Scientist: Our target is a plant dirigent protein. Its sequence: MEKAVLVAWILVLSVWTTPVHSKYYSKSRPYEPVQEKRTRLHFYVHDILSGNKPSAVQIAGPNTTKKEDGPTPFGTTFAIDDLLTEGPEITSKVIGNARGIYVSSSQGKDLTLVLYIDLGFTSGEFKGSSLSVFSRNPITENHRELAVVGGRGRFRLARGFVLVKTYSLNITNGDAVLEYTVEVVHP

The starting binder is a 64-residue helical minibinder: GRRRRRRRLLYRFIYYAKAVLEKNKDDDDDDEDDKEYLKMMRKLLKEAEEELREEEEEEEREEQ

Backbone model:
């Protein structure tokens, strides 16, 4: 009697394995929050203008030599594929890439870029995941903040910020090393 | 050529460095990290202005 009841329950539960095919534009249900993590990342970004394999190339904007136009005339746009490294040296362990574009977006003496970049990780705990940055970047400030507006993989639904410092500038070739400290909240 | 591109990089850096120093001239009294950064920028600016002067003087001699 007791074994027959148990077998009956097992059989009832197994019927619900039927595959379902559905087409839909949208579905919604109430959000049930989960405990989130606060993750801190720290790395260096190498913006390389020099050499035969630059990580940043101009794709739009004026090619002017006028002194009063400054380093990034309004509308100047770069495509980037910058290395992320654990230490400040270019020979340090590579942990990912910063990929996307930045645009000179100020018409006055306020030197402001807007970044549209993906911080993708190729090693470590977050390999295969990335963070989405769409942010003002006031490049004349030593310490500046970028907004993290989303993420992919382990960083799905991420939000947070990046604190950026200029680690070094090479005045001979224009190369820069930037220090990133990332604070994100994610599931 | 190469010299004209180097001169353009120097002009761009000098412009940028002056903008950094102007933006931060009153904000660094309490932060040693910012003081060291601005000290570095002043040093780099001085070096860049000297290199530009040398490049311009060398170009003038070659044109004579």
């Amino acid at each position: 009697m007791e074994k027959a009841v148990l077998v009956a329950w097992i059989l009832v539960l197994s019927v619900w394995t039927t595959p379902v095919h559905s087409k839909y534009y949208s579905k919604s249900r109430p959000y049930e929050p989960v405990q989130e993590k606060r993750t801190r990342l720290h790395f260096y970004v190498h913006d390389i203008l020099s050499g035969n394999k630059p990580s940043a190339v101009q794709i739009a904007g004026p090619n002017t030599t006028k002194k009063e136009d400054g380093p990034t005339p309004f509308g100047t746009t770069f495509a980037i594929d910058d290395l992320l490294t654990e230490g400040p040296e270019i020979t340090s362990k590579v942990i990912g890439n910063a990929r996307g574009i930045y645009v000179s977006s100020s018409q006055g003496k306020d030197l402001t870029l807007v970044l549209y970049i993906d911080l993708g990780f190729t090693s470590g705990e977050f390999k295969g995941s990335s963070l989405s940055v769409f942010s003002r970047n006031p490049i004349t400030e030593n310490h500046r903040e970028l907004a993290v507006v989303g993420g992919r993989g382990r960083f799905r639904l991420a939000r947070g910020f990046v604190l950026v410092k200029t680690y070094s500038l090479n005045i001979t070739n224009g190369d820069a090393v930037l220090e990133y400290t990332v604070e994100v909240v994610h599931p | 050529g190469r010299r004209r591109r180097r001169r353009r990089l120097l002009y761009r850096f000098i412009y940028y460095a002056k903008a950094v120093l102007e933006k931060n001239k009153d904000d660094d009294d309490d932060d040693e990290d910012d003081k060291e950064y601005l000290k570095m920028m002043r040093k780099l600016l001085k070096e860049a202005e000297e290199e530009l002067r040398e490049e311009e003087e060398e170009e003038e001699r070659e044109e004579q």

Where does it sit?

Colleague: Its two helices lie against target loops and neighbouring strands. Every structure and binding effect here comes from computation, not measurement.

Scientist: Take Leu10→Val/Asp33→Asn. Binder Leu10 grazes target Ile171, while Asp33 hydrogen-bonds to target His143 and forms a salt bridge with Lys165. Does this mutant favour or disfavour binding?

Colleague: It is predicted to disfavour binding, so the start remains our baseline, the design to beat. No reliable pose emerges. Neutral asparagine cannot keep the salt bridge, which may explain the loss.

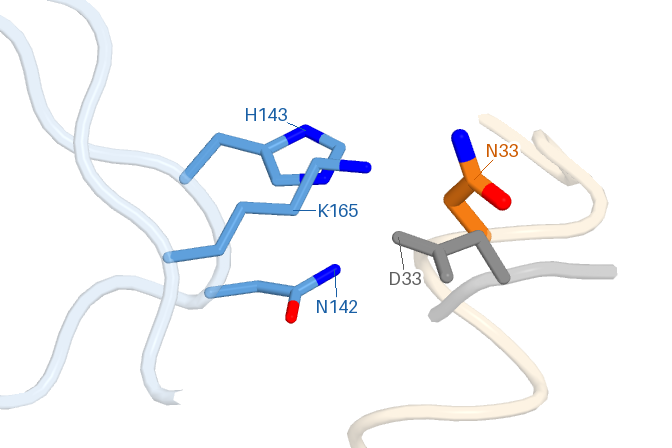
Asp33→Asn, with the old side chain gray, the new one orange, and target Asn142, His143 and Lys165 blue. Each close-up shows one of several predicted models, with close polar atoms joined by dashes; the text counts only contacts that most of the models share.

Scientist: In Tyr16→Met/Met41→Asn, the tyrosine rests against target Ile139 and Thr140, hydrogen-bonding to Ile139's backbone, and Met41 brushes target Leu169. Does this mutant hold on as well?

Colleague: No, it is predicted to hold less well, and its placement is uncertain. Losing the tyrosine's ring and hydroxyl is a plausible cause, though a polar residue at 41 could contribute.

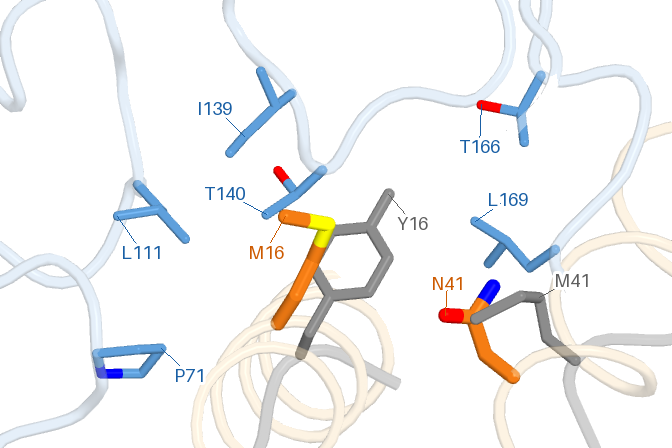
Tyr16→Met/Met41→Asn near target Ile139, Thr140 and Leu169.

Scientist: Does Arg8→Tyr/Tyr15→Asn/Ala48→Ile cost us anything? Arg8 has no lasting contact, Tyr15 lies against target Gly70, Pro71 and Leu111, and Ala48 skims target Ile171.

Colleague: Yes, predicted binding drops. Without a dependable pose, the contacts cannot say which edit is responsible.

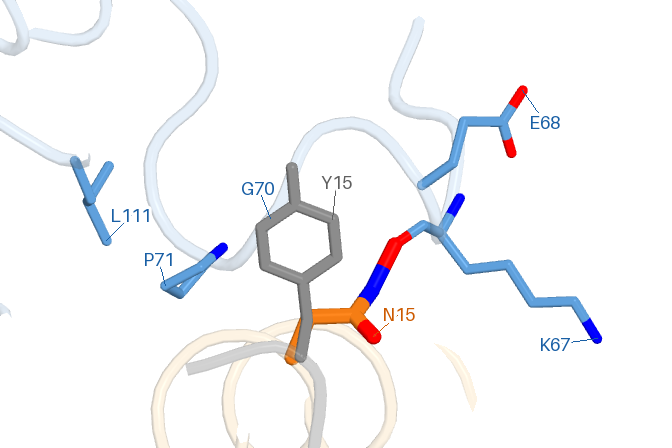
Tyr15→Asn near target Gly70, Pro71 and Leu111.

Scientist: How does Phe13→Val/Tyr15→Ala/Val20→Thr change binding? Phe13 meets target Ile171, Tyr15 covers the patch just described, and Val20 meets target Thr140.

Colleague: It leaves predicted binding about as is, and the baseline stays. The replacements keep those partners, except that Ala15 misses target Leu111. Binder Arg4 gains contact with target Thr65, and binder Arg8 hydrogen-bonds to target Asn63, perhaps compensating for the lost rings.

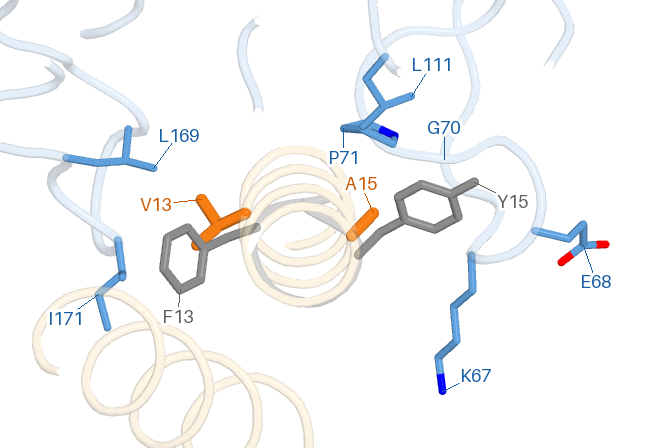
Tyr15→Ala/Phe13→Val near target Gly70, Pro71, Leu111 and Ile171.

Scientist: Lys23 leans on target Thr140 and Glu141, and Met41 just reaches target Leu169. Does Lys23→Glu/Met41→Glu favour binding?

Colleague: It disfavours binding in the prediction, with no trustworthy pose. Glu23 might repel target Glu141, and a charge may sit poorly beside the nonpolar leucine.

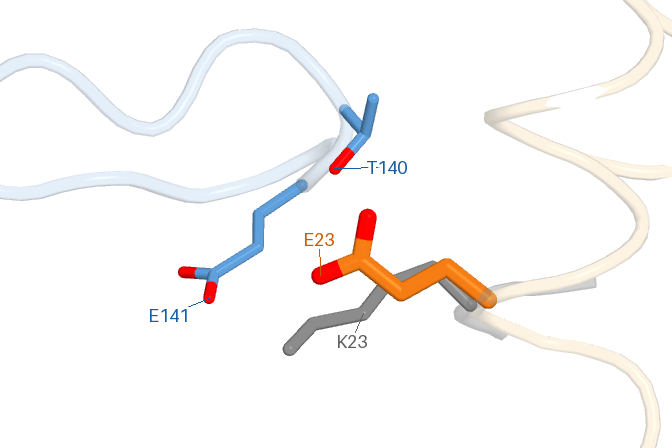
Lys23→Glu overlaid on the earlier design's pose, near target Thr140 and Glu141.

Scientist: Tyr11 contacts target Lys67, and Tyr37 contacts target Asn142 and Thr166. Does Tyr11→Glu/Tyr37→Phe still hold on?

Colleague: Yes, and it is predicted to hold even better, becoming the baseline. Glu11 only grazes Lys67, and Phe37 keeps Asn142. Binder Arg12 and Tyr16 gain packing on target Gly70 and Pro71, respectively. Glutamate may suit the lysine-bearing loop, or dropping the hydroxyl at 37 may ease burial.

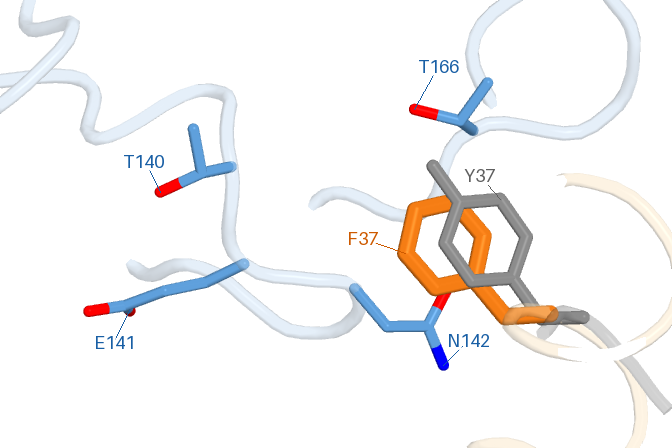
Tyr37→Phe near target Glu141, Asn142 and Thr166.

Scientist: Is there a cost to Ala17→Phe/Ala19→Val/Leu38→Ile? Ala17 and Leu38 lack steady target contacts, and Ala19 brushes target Leu111 and Thr140.

Colleague: No, predicted binding improves greatly, and all three edits enter the baseline. Phe17 lies against target Leu169 and Ile171, Val19 meets Leu111, and Ile38 stays off the interface. Binder Phe13 gains target Pro71, while binder Arg12 and Tyr15 shift their loop contacts. The larger side chains at 17 and 19 probably bury hydrophobic surface that alanine leaves uncovered, though their contributions aren't separable.

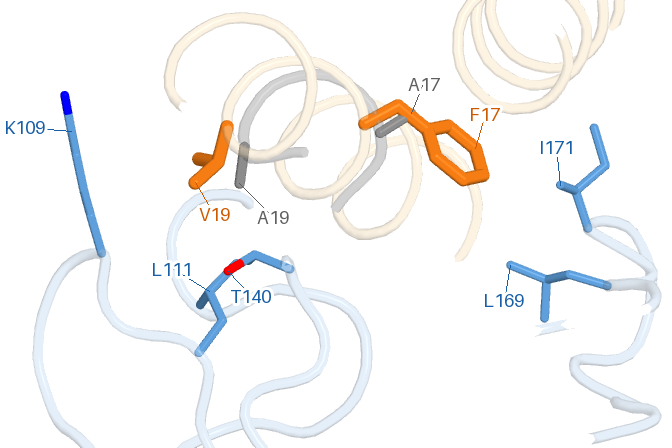
Ala19→Val/Ala17→Phe near target Leu111, Leu169 and Ile171.

Scientist: Briefly, what does Leu9→Gln/Phe17→Met do? Leu9 sits against target Asn173, and Phe17 spans target Leu169 and Ile171.

Colleague: It erodes modelled binding. Gln9 finds no steady partner, and Met17 keeps Ile171 but loses Leu169. Reduced packing at either position could be responsible.

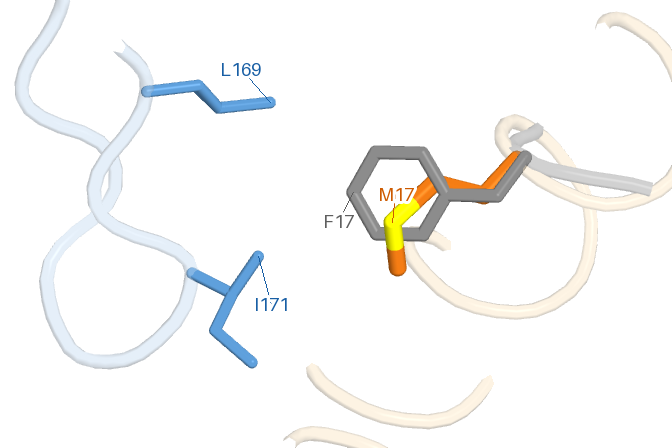
Phe17→Met near target Leu169 and Ile171.

Scientist: Consider Arg6→Lys/Tyr15→His/Lys23→Arg. Arg6 skims target Thr172, Tyr15 now contacts target Lys67 and Glu68, and Lys23 touches target Thr140 and hydrogen-bonds to Lys109's backbone. Favourable or unfavourable?

Colleague: Neither, by the prediction, so the baseline stands. Lys6 settles against Thr172, His15 adds a hydrogen bond to Glu68's backbone, and Arg23 bonds to both Lys109 and Thr140. Such bonds may gain little because they replace bonds to water.

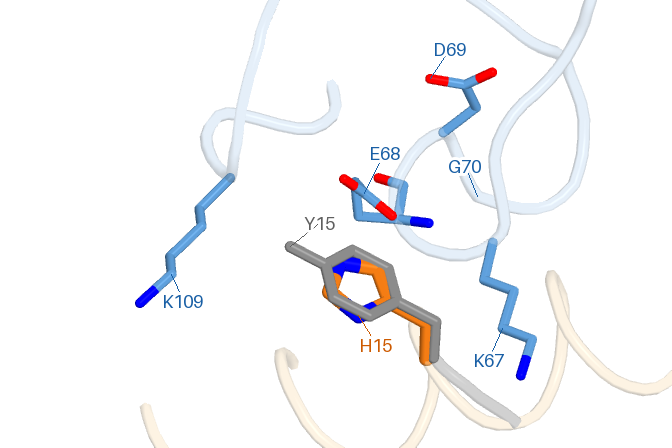
Tyr15→His near target Lys67, Glu68 and Asp69.

Scientist: Does Tyr15→Glu/Val20→Tyr/Glu51→Trp hold on as well? Tyr15 lies along target Lys67 and Glu68, Val20 meets target Thr140, and Glu51 grazes target Ile171 and Thr172.

Colleague: No, its predicted hold is far weaker, and its pose is unresolved. Glu15 might repel Glu68, or tyrosine may be too bulky at 20, where valine and threonine both fit.

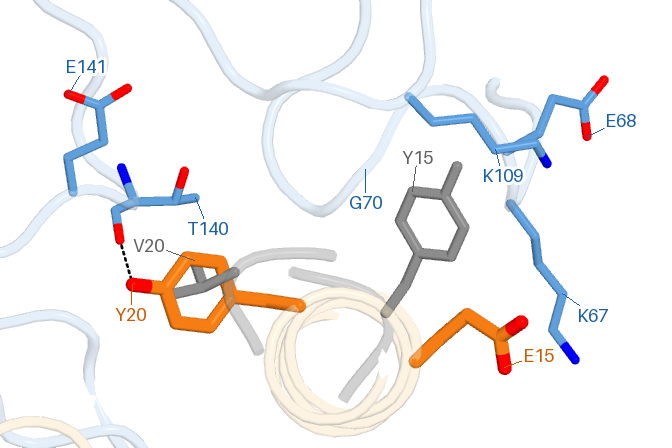
Tyr15→Glu/Val20→Tyr near target Lys67, Glu68 and Thr140.

Scientist: Does Tyr16→Met/Phe37→Met cost anything? Tyr16 contacts target Pro71, Ile139 and Thr140, keeping its bond to Ile139's backbone, and Phe37 rests on target Glu141 and Asn142.

Colleague: Yes, the predicted loss is large, with no convincing placement. Flexible methionines probably substitute poorly for flat rings, and Met16 lacks the hydrogen-bonding hydroxyl.

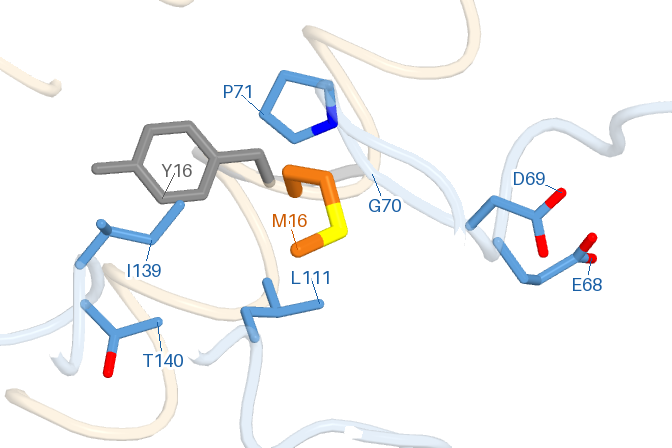
Tyr16→Met overlaid on the earlier design's pose, near target Pro71, Ile139 and Thr140.

Scientist: How does Tyr16→His/Asp33→Gln/Phe37→Arg change binding? Both rings have those same partners, and Asp33 engages target Asn142, His143 and Lys165.

Colleague: It sharply erodes computed binding and leaves the pose uncertain. Histidine may fall short of Ile139's backbone, glutamine cannot form the salt bridge, and arginine puts charge where a nonpolar ring sits. Any of these could matter.

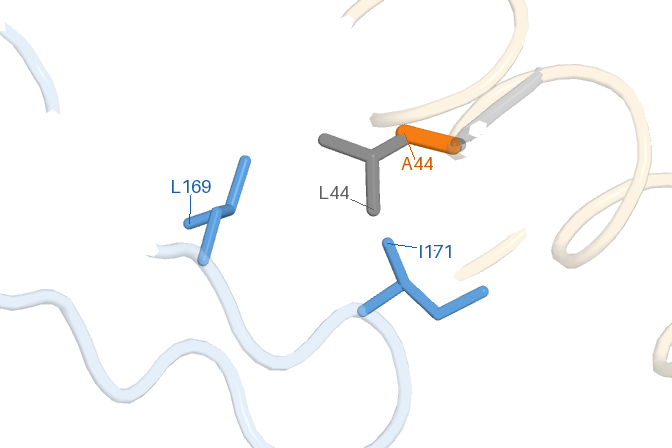
Arg6→Val is not shown here.

Scientist: That figure and mutant are out of step, so please restate the sequence from the baseline after Tyr16→Met/Phe37→Met. What does Arg6→Val/Asp34→Leu/Leu44→Ala do? Arg6 brushes target Thr172, Asp34 hydrogen-bonds to target Asn142, and Leu44 contacts target Leu169.

Colleague: That mutant, which comes first, also sharply erodes predicted binding. Val6 has no steady partner, Leu34 merely grazes Asn142, and Ala44 only brushes target Ile171. Binder Asp33 loses its bond to target His143 too. Weakened polar anchoring and lost packing are both likely causes. Tyr16→His/Asp33→Gln/Phe37→Arg follows it, from the same baseline.

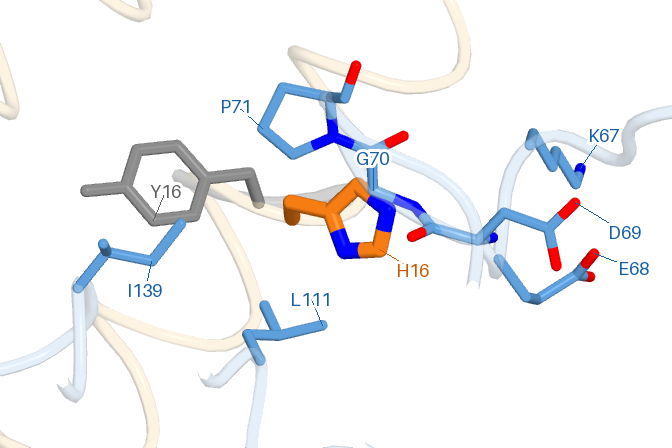
Tyr16→His overlaid on the earlier design's pose, near target Pro71, Leu111 and Ile139.

Scientist: Does Phe13→Tyr/Leu44→Phe/Glu47→Tyr still hold on? Phe13 nestles among target Pro71, Leu169, Ile171 and Gly174, Leu44 meets Leu169, and Glu47 skims Ile171.

Colleague: It is predicted to hold less well. Tyr13 loses Gly174, Phe44 keeps Leu169, and Tyr47 settles on Ile171, while binder Met40 loses target Thr166. A hydroxyl in a nonpolar pocket, or the added bulk, may disturb the fit.

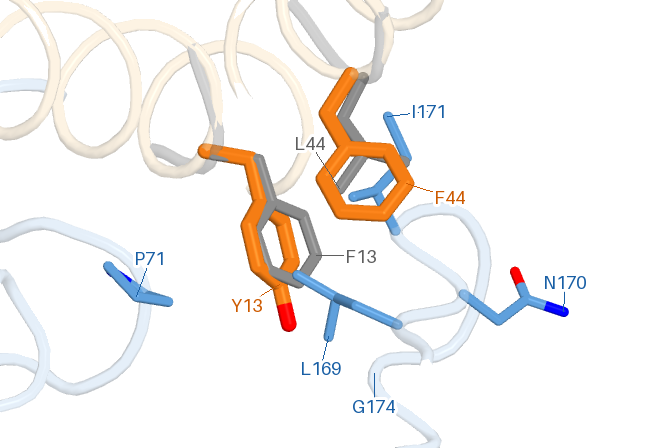
Phe13→Tyr/Leu44→Phe near target Pro71, Leu169, Ile171 and Gly174.

Scientist: Arg8 only just reaches target Thr65, as Glu11 does target Lys67. Does Arg8→Leu/Glu11→His cost us anything?

Colleague: No, it gains predicted binding and becomes the baseline. Leu8 lies against Thr65 and Lys67, and His11 against Lys67. Binder Arg12 moves its hydrogen bonds to the backbone of target Thr64 and Lys66. Packing along the lysine's hydrocarbon stem may help seat this loop.

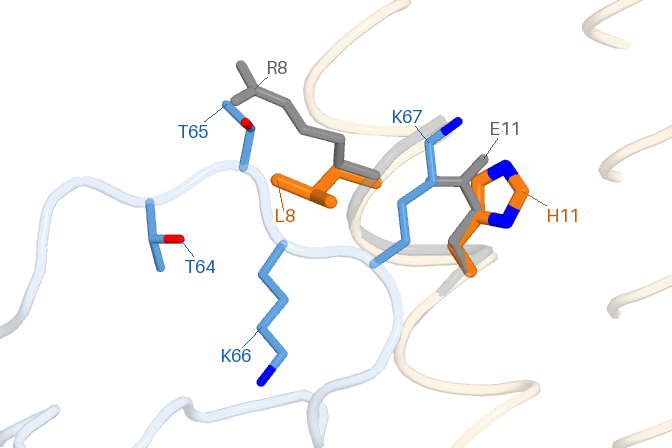
Arg8→Leu/Glu11→His near target Thr64, Thr65, Lys66 and Lys67.

Scientist: How does Tyr15→Phe/Met40→Phe/Ala48→Ser change binding? Tyr15 now contacts target Glu68 and Asp69, Met40 meets target Thr166, and Ala48 grazes target Ile171.

Colleague: Predicted binding stays about the same, and the baseline is kept. Phe15 adds target Lys109, while Phe40 and Ser48 keep the old contacts. The hydroxyl at 15 seems dispensable.

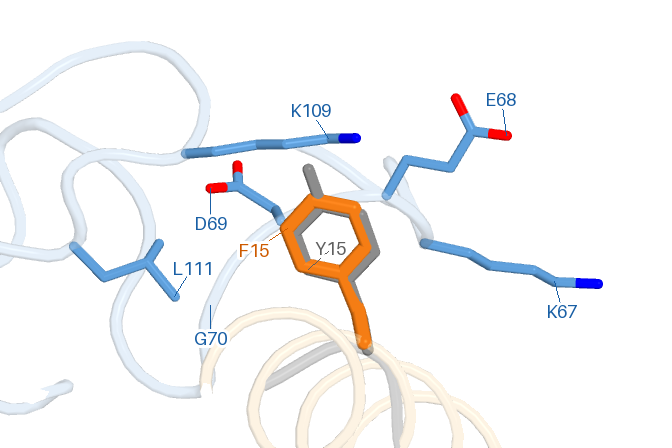
Tyr15→Phe near target Glu68, Asp69 and Lys109.

Scientist: Which design comes out best?

Colleague: The one carrying Arg8→Leu/Tyr11→His/Ala17→Phe/Ala19→Val/Tyr37→Phe/Leu38→Ile, predicted to bind far better than the start, with a confidently modelled interface: GRRRRRRLLLHRFIYYFKVVLEKNKDDDDDDEDDKEFIKMMRKLLKEAEEELREEEEEEEREEQ

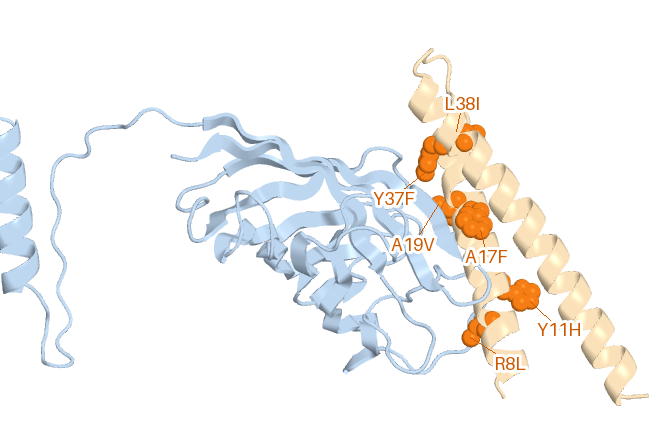
The final complex, with the target pale blue, the binder pale orange, and side chains that differ from the start as orange spheres.

Scientist: What does this target want from a binder?

Colleague: The edits come in groups, so individual preferences are inferences. On the first helix, the predictions favour a hydrophobic centre: Phe13 and Phe17 over target Leu169 and Ile171, Val19 against target Leu111, and Tyr16 bonding to target Ile139's backbone. Binder Leu8, His11 and Arg12 engage the loop around target Lys67, and Leu9 covers target Asn173.

On the second helix, they favour Asp33 and Asp34 for the polar patch of target Asn142, His143 and Lys165, Phe37 beside Asn142, and Leu44 on target Leu169.

Binder position 15 tolerates alanine, histidine or phenylalanine. The predictions argue against acids at 15 or 23, polar residues at 41, bulk at 20, resizing Leu44, or giving up Tyr16, the rings at 17 and 37, or the aspartates at 33 and 34.